# Shaping a minibinder against an oxidase C-terminal domain

The target is a D-arabinono-1,4-lactone oxidase C-terminal domain-containing protein from the Terrabacteria group: MHFYESEWSVPLDSLVPAVREINAFARTLGKPVTFPIEVRCAAADDIPLSTANGSDRGYIAAHVFWGTPYDEYFSGLWSIVREFEGRPHWGKVHAETAETLAPRYPEWDRFQSARCRADSEGRFTNSYLDRVLGPVG

The starting design is an 88-residue minibinder: QDDEEELEELLEEFLEKLADFFREFLKNPSDGSDKEPRIIIYFEENDDGPFVFIKARNGDREEFEEFDADFKEAREKIKEFFRRLRRR

A model of the two together, with the target as the first chain:
């Protein structure tokens, strides 16, 4: 059984209000009080593009069966977590771009400077990285 | 009075206890590689009170609750669930 999954971190103190809003939204779609969600936590770290850079984080993961349209549910979920300083898991479903991600990461510019120095000719990139990081330069 | 309203209150109580558990966990991380408690939750209103499904996994340990109960009993089961999560 396969799923589309979207997972986002929010500051730990925002976990409860974020889940509350997601649940309220899901009910407008005819879902139960909570549609199965998975939560976890991680301590703050100092890794430049970490989902937990600078603050302890709570994580919210939502799932949709493969082949089922996810756009309405995930779009609403994404709108909610963005309002809570949400940072997506880059290996799971999201629609963020370099422009929407940059303000979420305190060390974004530091990372991008190092990336440009290490790969000035853009040899280690692909279409996904162009979307989430932008072209080298 | 309103069963929907009471179910929302139960969810709120659960989430606050979960957040407290996470804060405690992060202050006192266990030794070793498995530092990631994961909880799957699902609450639904039935005629006789809430249906509750909670599954928590922390390393090789797993705690699980699935029940139909009245709201008083549900609150007690949730308290006991978190008591079990905090042990060991």
């Amino acid at each position: 059984m396969h799923f589309y999954e979207s997972e986002w971190s929010v500051p730990l103190d925002s976990l409860v209000p974020a889940v509350r809003e997601i649940n309220a939204f899901a009910r407008t779609l005819g879902k139960p009080v909570t549609f199965p969600i998975e939560v976890r936590c991680a301590a703050a770290d100092d890794i430049p593009l970490s989902t937990a850079n600078g603050s302890d984080r709570g994580y919210i993961a939502a799932h949709v069966f493969w082949g089922t349209p996810y756009d309405e549910y995930f779009s609403g979920l994404w709108s909610i977590v963005r309002e809570f300083e949400g940072r997506p898991h880059w290996g799971k479903v999201h629609a963020e771009t370099a422009e929407t991600l940059a303000p979420r990461y305190p060390e974004w510019d530091r990372f991008q400077s190092a990336r440009c120095r290490a790969d000035s000719e853009g040899r280690f990139t692909n279409s996904y990285l162009d979307r989430v990081l932008g072209p080298v330069g | 009075q309103d069963d929907e309203e009471e179910l929302e209150e139960l969810l709120e109580e659960f989430l606050e206890k979960l957040a407290d558990f996470f804060r405690e966990f992060l202050k006192n991380p266990s030794d070793g590689s498995d530092k990631e408690p994961r909880i799957i939750i699902y609450f639904e209103e039935n005629d006789d009170g809430p249906f509750v499904f909670i599954k928590a996994r922390n390393g090789d340990r797993e705690e699980f609750e699935e029940f139909d109960a009245d709201f008083k009993e549900a609150r007690e089961k949730i308290k006991e669930f978190f008591r079990r999560l905090r042990r060991r």

The site pairs a helical surface of the target with a neighbouring strand. The helical part offers hydrophobic Leu12, Leu15, Val16 and Val19 among polar Asp13, Arg20, Asn23 and Arg27, and the strand runs from Ile37 to Ala42. The binder lays its first helix across this surface and pairs its first strand with the target's, backbone to backbone.

Every structure and binding outcome here is a computed prediction, not a measurement. Each step alters the template, meaning the best design so far, and is judged against it. Changes carry forward only when they yield a new template.

## I39K and F43Y

Binder Ile39 and Phe43, both in the first strand, make backbone hydrogen bonds to target Val39 and Thr34, respectively. Changing them together is predicted to impair binding severely. The binder shifts and both lose those bonds: Lys39 only grazes target Glu38 and Arg40, while Tyr43 rests on target Pro36. A charge at binder position 39 may be hard to accommodate where the strands meet.

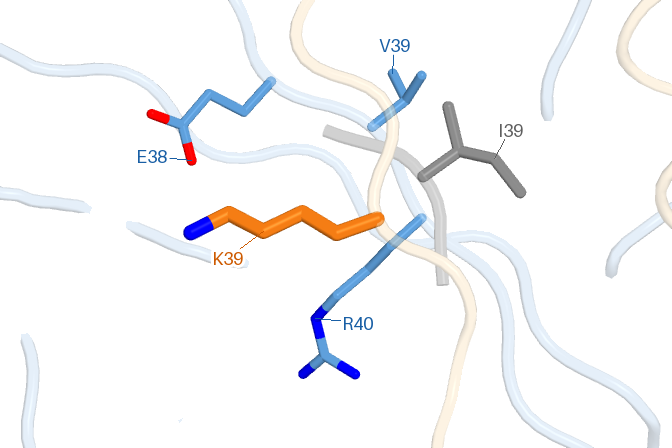
I39K near target Glu38, Val39 and Arg40, with the old binder laid onto the new pose, the old side chain gray, the new one orange and target residues blue. Only one of the repeated predictions is pictured each time, with dashes for its possible hydrogen bonds; the discussion ignores those that don't recur across predictions.

## I39Q and F43A

The same two hydrogen-bonded binder residues now become glutamine and alanine. This too is expected to hurt badly. The binder moves, placing Gln39 against target Arg40 and Ala43 against target Pro36 and Glu38. Glutamine is neutral, so polarity alone may unsettle the pairing, though the alanine could share the blame.

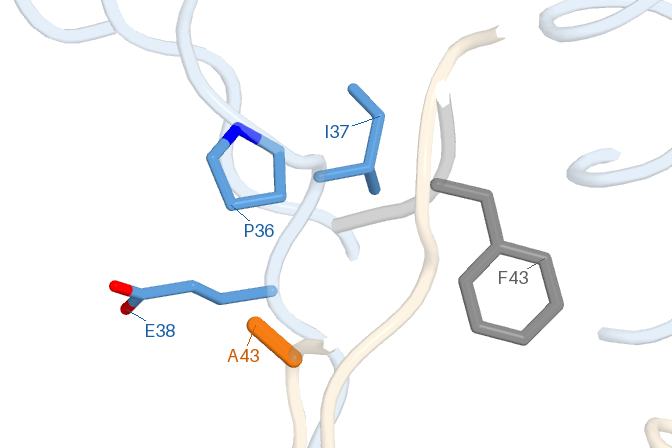
F43A beside target Pro36, Ile37 and Glu38, with the old binder overlaid on the new pose.

## L7K and E8Q

In the binder's helix, Leu7 lies against target Val33 and Glu8 forms a salt bridge with target Arg27. The double change is predicted to impair binding. Lys7 merely brushes that valine, and Gln8 scarcely reaches target Asn23 and Arg27. Giving up a hydrophobic contact while making the helix more positive near an arginine plausibly explains the cost.

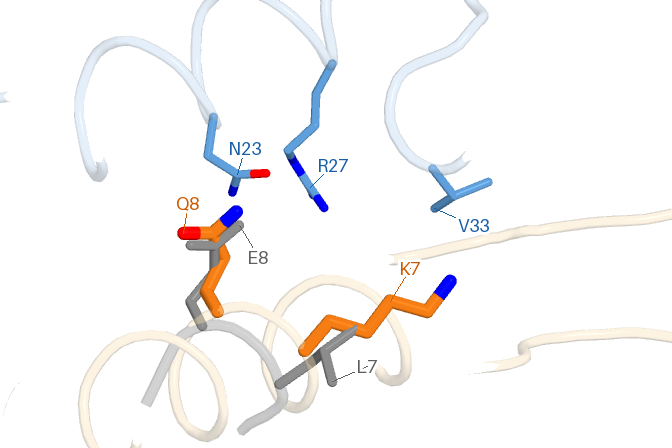
L7K and E8Q with target Asn23, Arg27 and Val33.

## F25W and F43L

Binder Phe25 just reaches target Cys41, and binder Phe43 bonds through its backbone to target Thr34. Predicted binding is essentially unchanged. Trp25 settles against the cysteine, while Leu43 has no lasting contact. Either a gain offsets a loss or neither contact matters much.

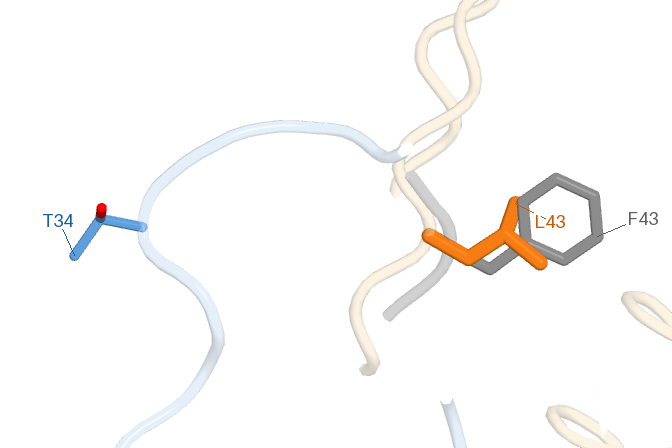
F43L with target Thr34.

## I39V

This change trims one carbon from binder Ile39, whose backbone pairs with target Val39. It is predicted to improve binding, and the design becomes the template. The backbone bond persists; elsewhere, binder Glu12 gains packing against target Arg20 and binder Tyr42 leaves target Thr34. Valine keeps the hydrophobic, β-branched character that suits a strand, but the contacts do not show why it does better.

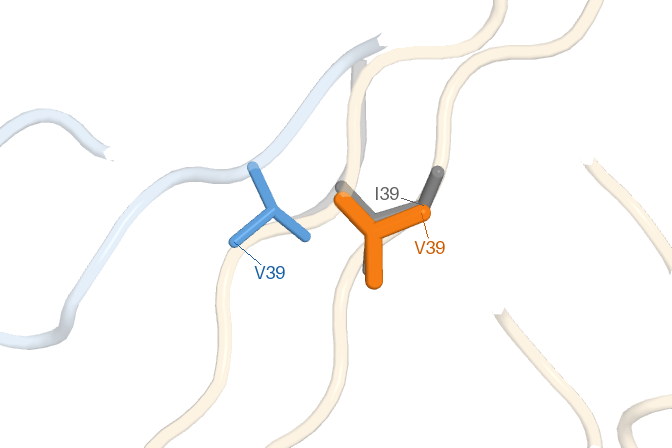
The binder's I39V change opposite target Val39.

## L7I and L15A

In the new template, binder Leu7 grazes target Arg27, and binder Leu15 covers target Val16 and Val19. These changes are expected to hurt greatly. Ile7 remains as peripheral as its predecessor, while Ala15 reaches only target Val16. Underfilling the hydrophobic patch is the likelier cause, although the step does not isolate it.

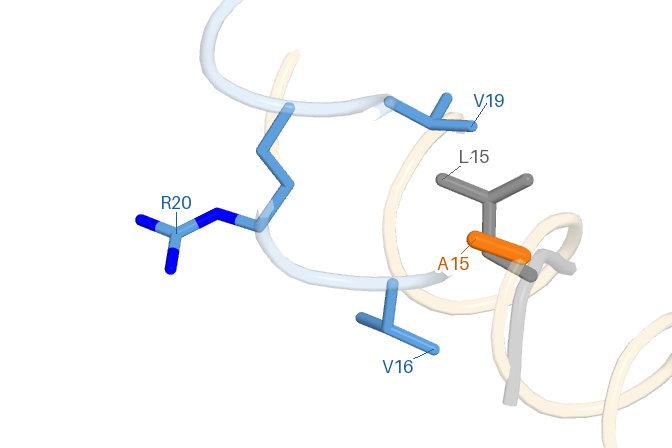
L15A facing target Val16, Val19 and Arg20.

## L15F

Binder Leu15, which spans those two target valines, now becomes an aromatic residue. The swap is predicted to impair binding. Phe15 keeps target Val19 but loses Val16, suggesting that a flat ring fits this patch less well than a branched aliphatic side chain.

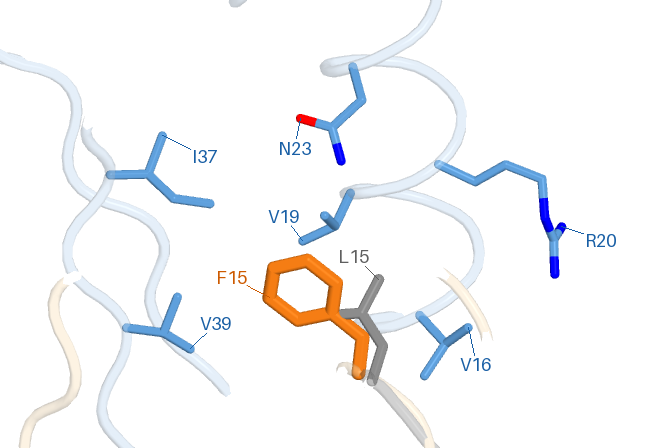
L15F among target Val16, Val19, Arg20, Asn23, Ile37 and Val39.

## F22W and Y42L

Binder Phe22 nestles among target Leu12, Leu15, Val39, Arg40 and Cys41, while binder Tyr42 leans on target Pro36. Replacing both is expected to hurt severely. Trp22 keeps the target strand but loses both leucines, whereas Leu42 contacts target Thr34, Phe35 and Pro36. The indole may be too large to sit between helix and strand, though the second change could contribute.

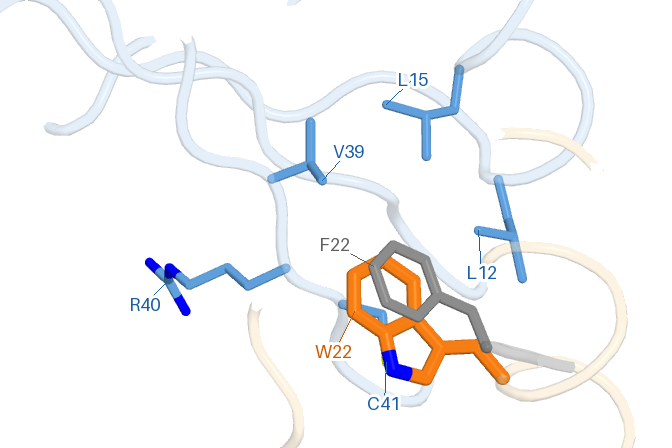
F22W with target Leu12, Leu15, Val39, Arg40 and Cys41.

## E12L

Binder Glu12 lies along target Arg20 and forms a salt bridge with it. Leucine here is predicted to impair binding. It still touches the arginine but offers no countercharge, so an acidic side chain probably suits this spot better than a greasy one.

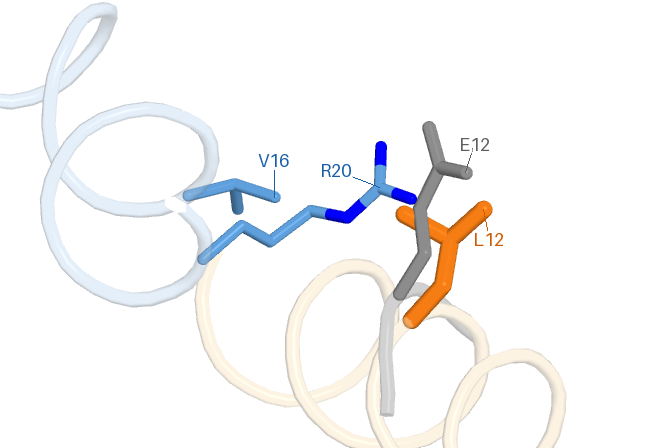
E12L beside target Val16 and Arg20.

## K35M and E36I

In the loop before the binder's first strand, Lys35 has no consistent partner, and Glu36 rests against target Arg40 in a salt bridge. Making both hydrophobic is expected to hurt. Met35 finds no partner either, and Ile36 contacts target Cys41, which binder Pro37 no longer packs against. The missing charge pair is a reasonable suspect.

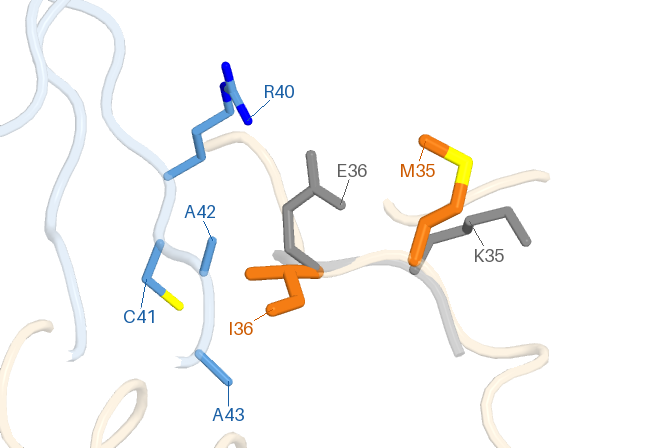
K35M and E36I near target Arg40, Cys41, Ala42 and Ala43.

## F22Y

This step adds a hydroxyl to binder Phe22, the ring wedged between the target's helix and strand. The addition is predicted to impair binding. Tyr22 keeps the same neighbours and even hydrogen-bonds to the backbone of target Val39. That bond may not repay the cost of taking a hydroxyl out of water and fitting it into a snug, largely hydrophobic space.

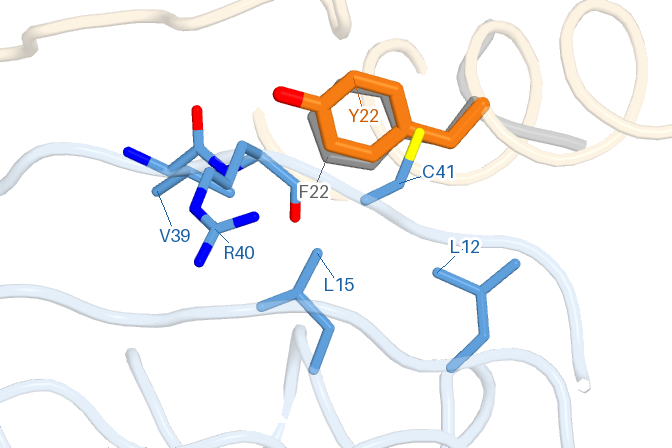
F22Y among target Leu12, Leu15, Val39, Arg40 and Cys41.

## R23F and R38K

Binder Arg23 pairs with target Asp13, and binder Arg38 pairs with target Glu38 while lying against the like-charged target Arg40. Together the changes are expected to hurt. Phe23 rests on target Leu12 and Asp13 with no salt bridge, while Lys38 keeps its bridge and clears the arginine. Losing the charge pair at binder position 23 seems the more probable cause.

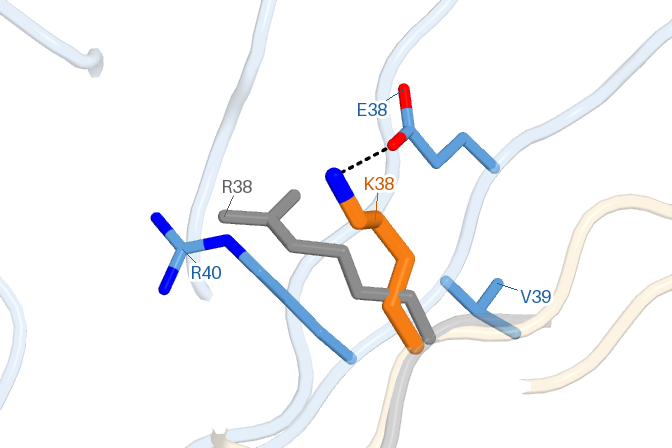
R38K with target Glu38, Val39 and Arg40.

## I40N and F43R

Binder Ile40 sits against target Pro36 and Glu38, and in this template binder Phe43 only skims target Asn23. The pair is predicted to improve binding and joins I39V in the template.

Asn40 keeps both neighbours and adds a hydrogen bond to target Glu38. Arg43 ends up near target Arg27, a like-charge approach that hardly explains a gain. Meanwhile, binder Glu8 gains a hydrogen bond to target Asn23 and packing against Arg27. The new polar contacts may be responsible, but neither change can be credited alone.

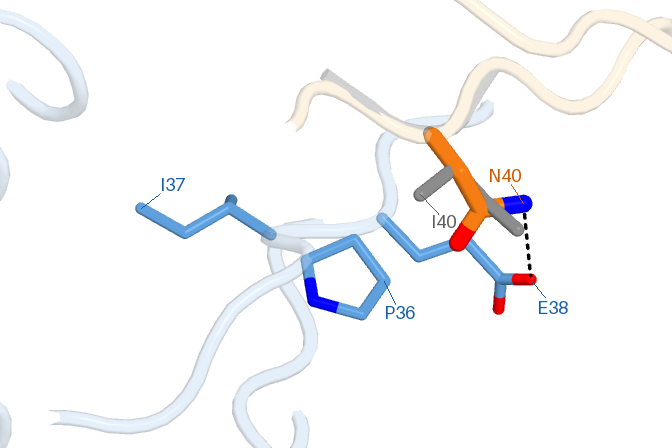
I40N beside target Pro36, Ile37 and Glu38.

## E12D and E45R

Binder Glu12 makes a salt bridge to target Arg20, while binder Glu45 has no stable contact. The changes are expected neither to help nor to hurt. The shorter Asp12 hardly reaches the arginine, and Arg45 stays unengaged. Taken with E12L, this suggests that keeping an acid nearby matters more than a well-formed bridge.

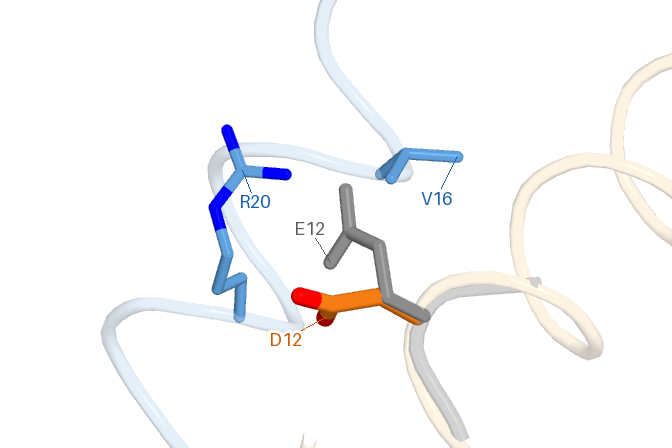
E12D with target Val16 and Arg20.

## F25Y and E45R

Binder Phe25 lightly touches target Cys41, and binder Glu45 again starts without a partner. Predicted binding stays about level. Tyr25 packs against the cysteine, and Arg45 makes no lasting contact. As with tryptophan, closer contact from binder position 25 appears to buy little.

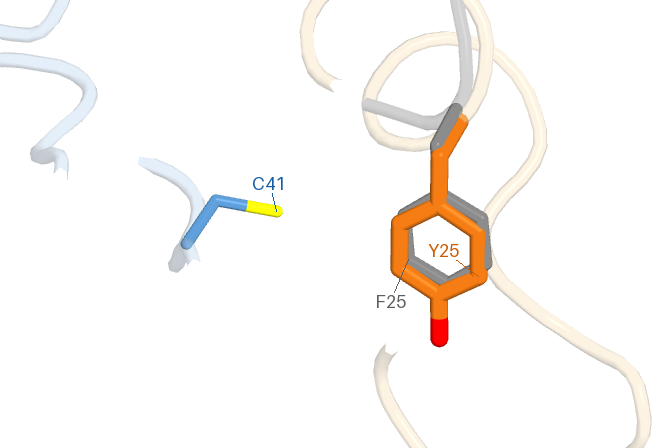
F25Y next to target Cys41.

## P37Y

Binder Pro37, just ahead of the first strand, makes glancing contact with target Val39, Arg40 and Cys41. Tyrosine is predicted to impair binding. It touches those residues just as faintly, while binder Asn40 loses target Pro36 and binder Phe25 closes on target Cys41. The contacts explain little; perhaps proline's rigidity sets up the strand.

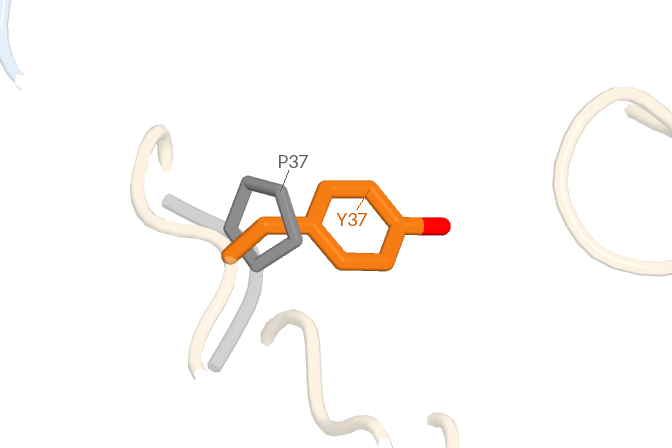
P37Y, with no target residue near enough to be drawn.

## E8Y and P37F

Binder Glu8 hydrogen-bonds to target Asn23 and bridges to target Arg27, while binder Pro37 skirts the target strand. Two aromatics here are expected to hurt substantially. Tyr8 lies against target Asn23, Arg27 and Val33 without either polar bond, and Phe37 stays marginal. Binder Glu5 replaces Glu4 as a partner for that arginine. Losing Glu8 may compound the cost of losing the proline.

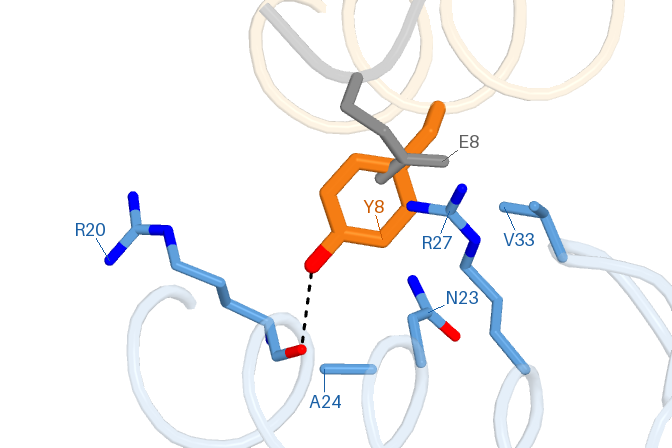
E8Y among target Arg20, Asn23, Ala24, Arg27 and Val33.

## E16N and V39F

Binder Glu16 rests on target Val16, and binder Val39 pairs its backbone with target Val39. The step leaves predicted binding much the same. Asn16 nearly loses contact, while Phe39 keeps the backbone bond and adds packing against its partner; binder Asn40 loses its hydrogen bond to target Glu38. A larger hydrophobic residue thus seems tolerable at binder position 39, though opposing effects could be cancelling.

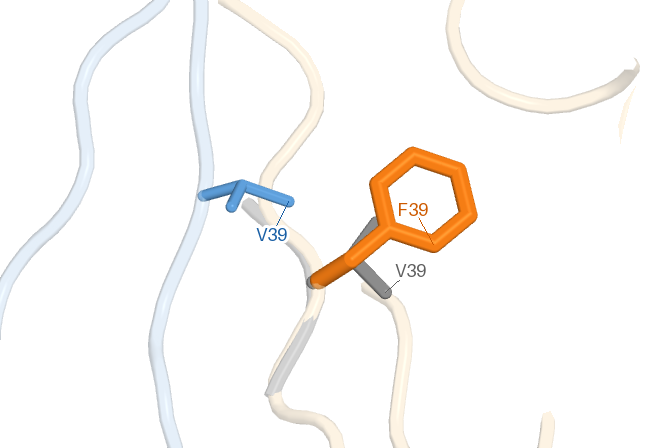
The binder's V39F change opposite target Val39.

## F25L and V39E

Binder Phe25 grazes target Cys41, and binder Val39 holds its backbone bond to target Val39. This combination is predicted to impair binding sharply. The binder shifts, neither new residue keeps a steady contact, and binder Glu36 loses its bridge to target Arg40. As with lysine and glutamine, a polar side chain at position 39 probably disrupts strand pairing, although each comes with a second change.

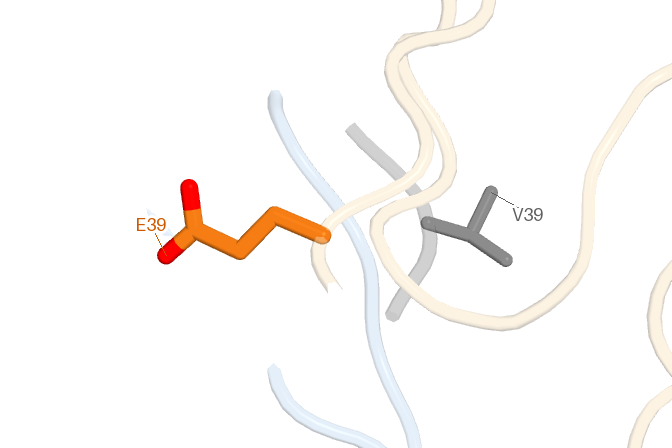
V39E with the old binder overlaid on the new pose and no target residue close enough to draw.

## The design with I39V, I40N and F43R

The best design overall carries these changes and is predicted to bind far better than the starting one: QDDEEELEELLEEFLEKLADFFREFLKNPSDGSDKEPRVNIYREENDDGPFVFIKARNGDREEFEEFDADFKEAREKIKEFFRRLRRR

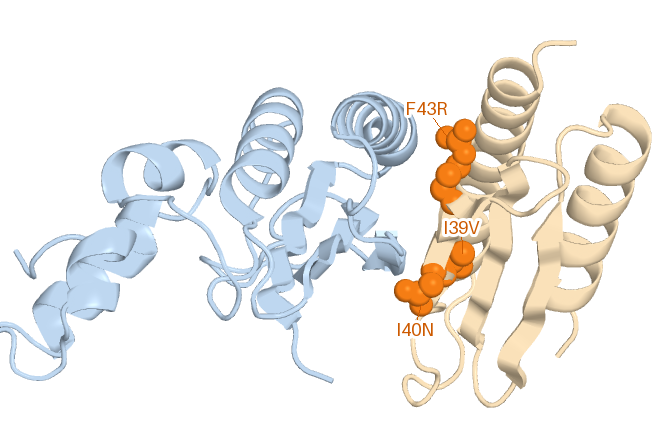
The whole final complex, with the target pale blue, the binder pale orange and side chains that differ from the start as orange spheres.

## What this target wants from a binder

The predictions favor a binder strand whose positions 39 and 41 pair with the backbones of target Val39 and Ile37. Binder position 39 does best when hydrophobic: valine beats isoleucine, phenylalanine appears tolerated, and every design with a polar residue there shifts and fares far worse. Binder Asn40, bonded to target Glu38, is favored in combination with Arg43.

On the binder's helix, the predictions reward fit over bulk. Leucine is preferred at position 15, covering target Val16 and Val19, and phenylalanine at 22, where even an added hydroxyl is expected to hurt. Binder Leu26 also packs against the far end of the target strand, but no step tests it.

Around this core, the favored designs complement the target's charges: binder Glu4 and Glu8 face target Arg27, an acid at binder position 12 faces target Arg20, binder Glu36 meets target Arg40, and binder Arg23 and Arg38 meet target Asp13 and Glu38. Much of that evidence comes from paired changes, and Glu4 is untested. Binder position 45 and the choice of aromatic at 25 seem to matter little. The predictions argue against trading the charge pairs for hydrophobic contacts, replacing binder Pro37 with an aromatic residue, or putting a polar side chain at binder position 39.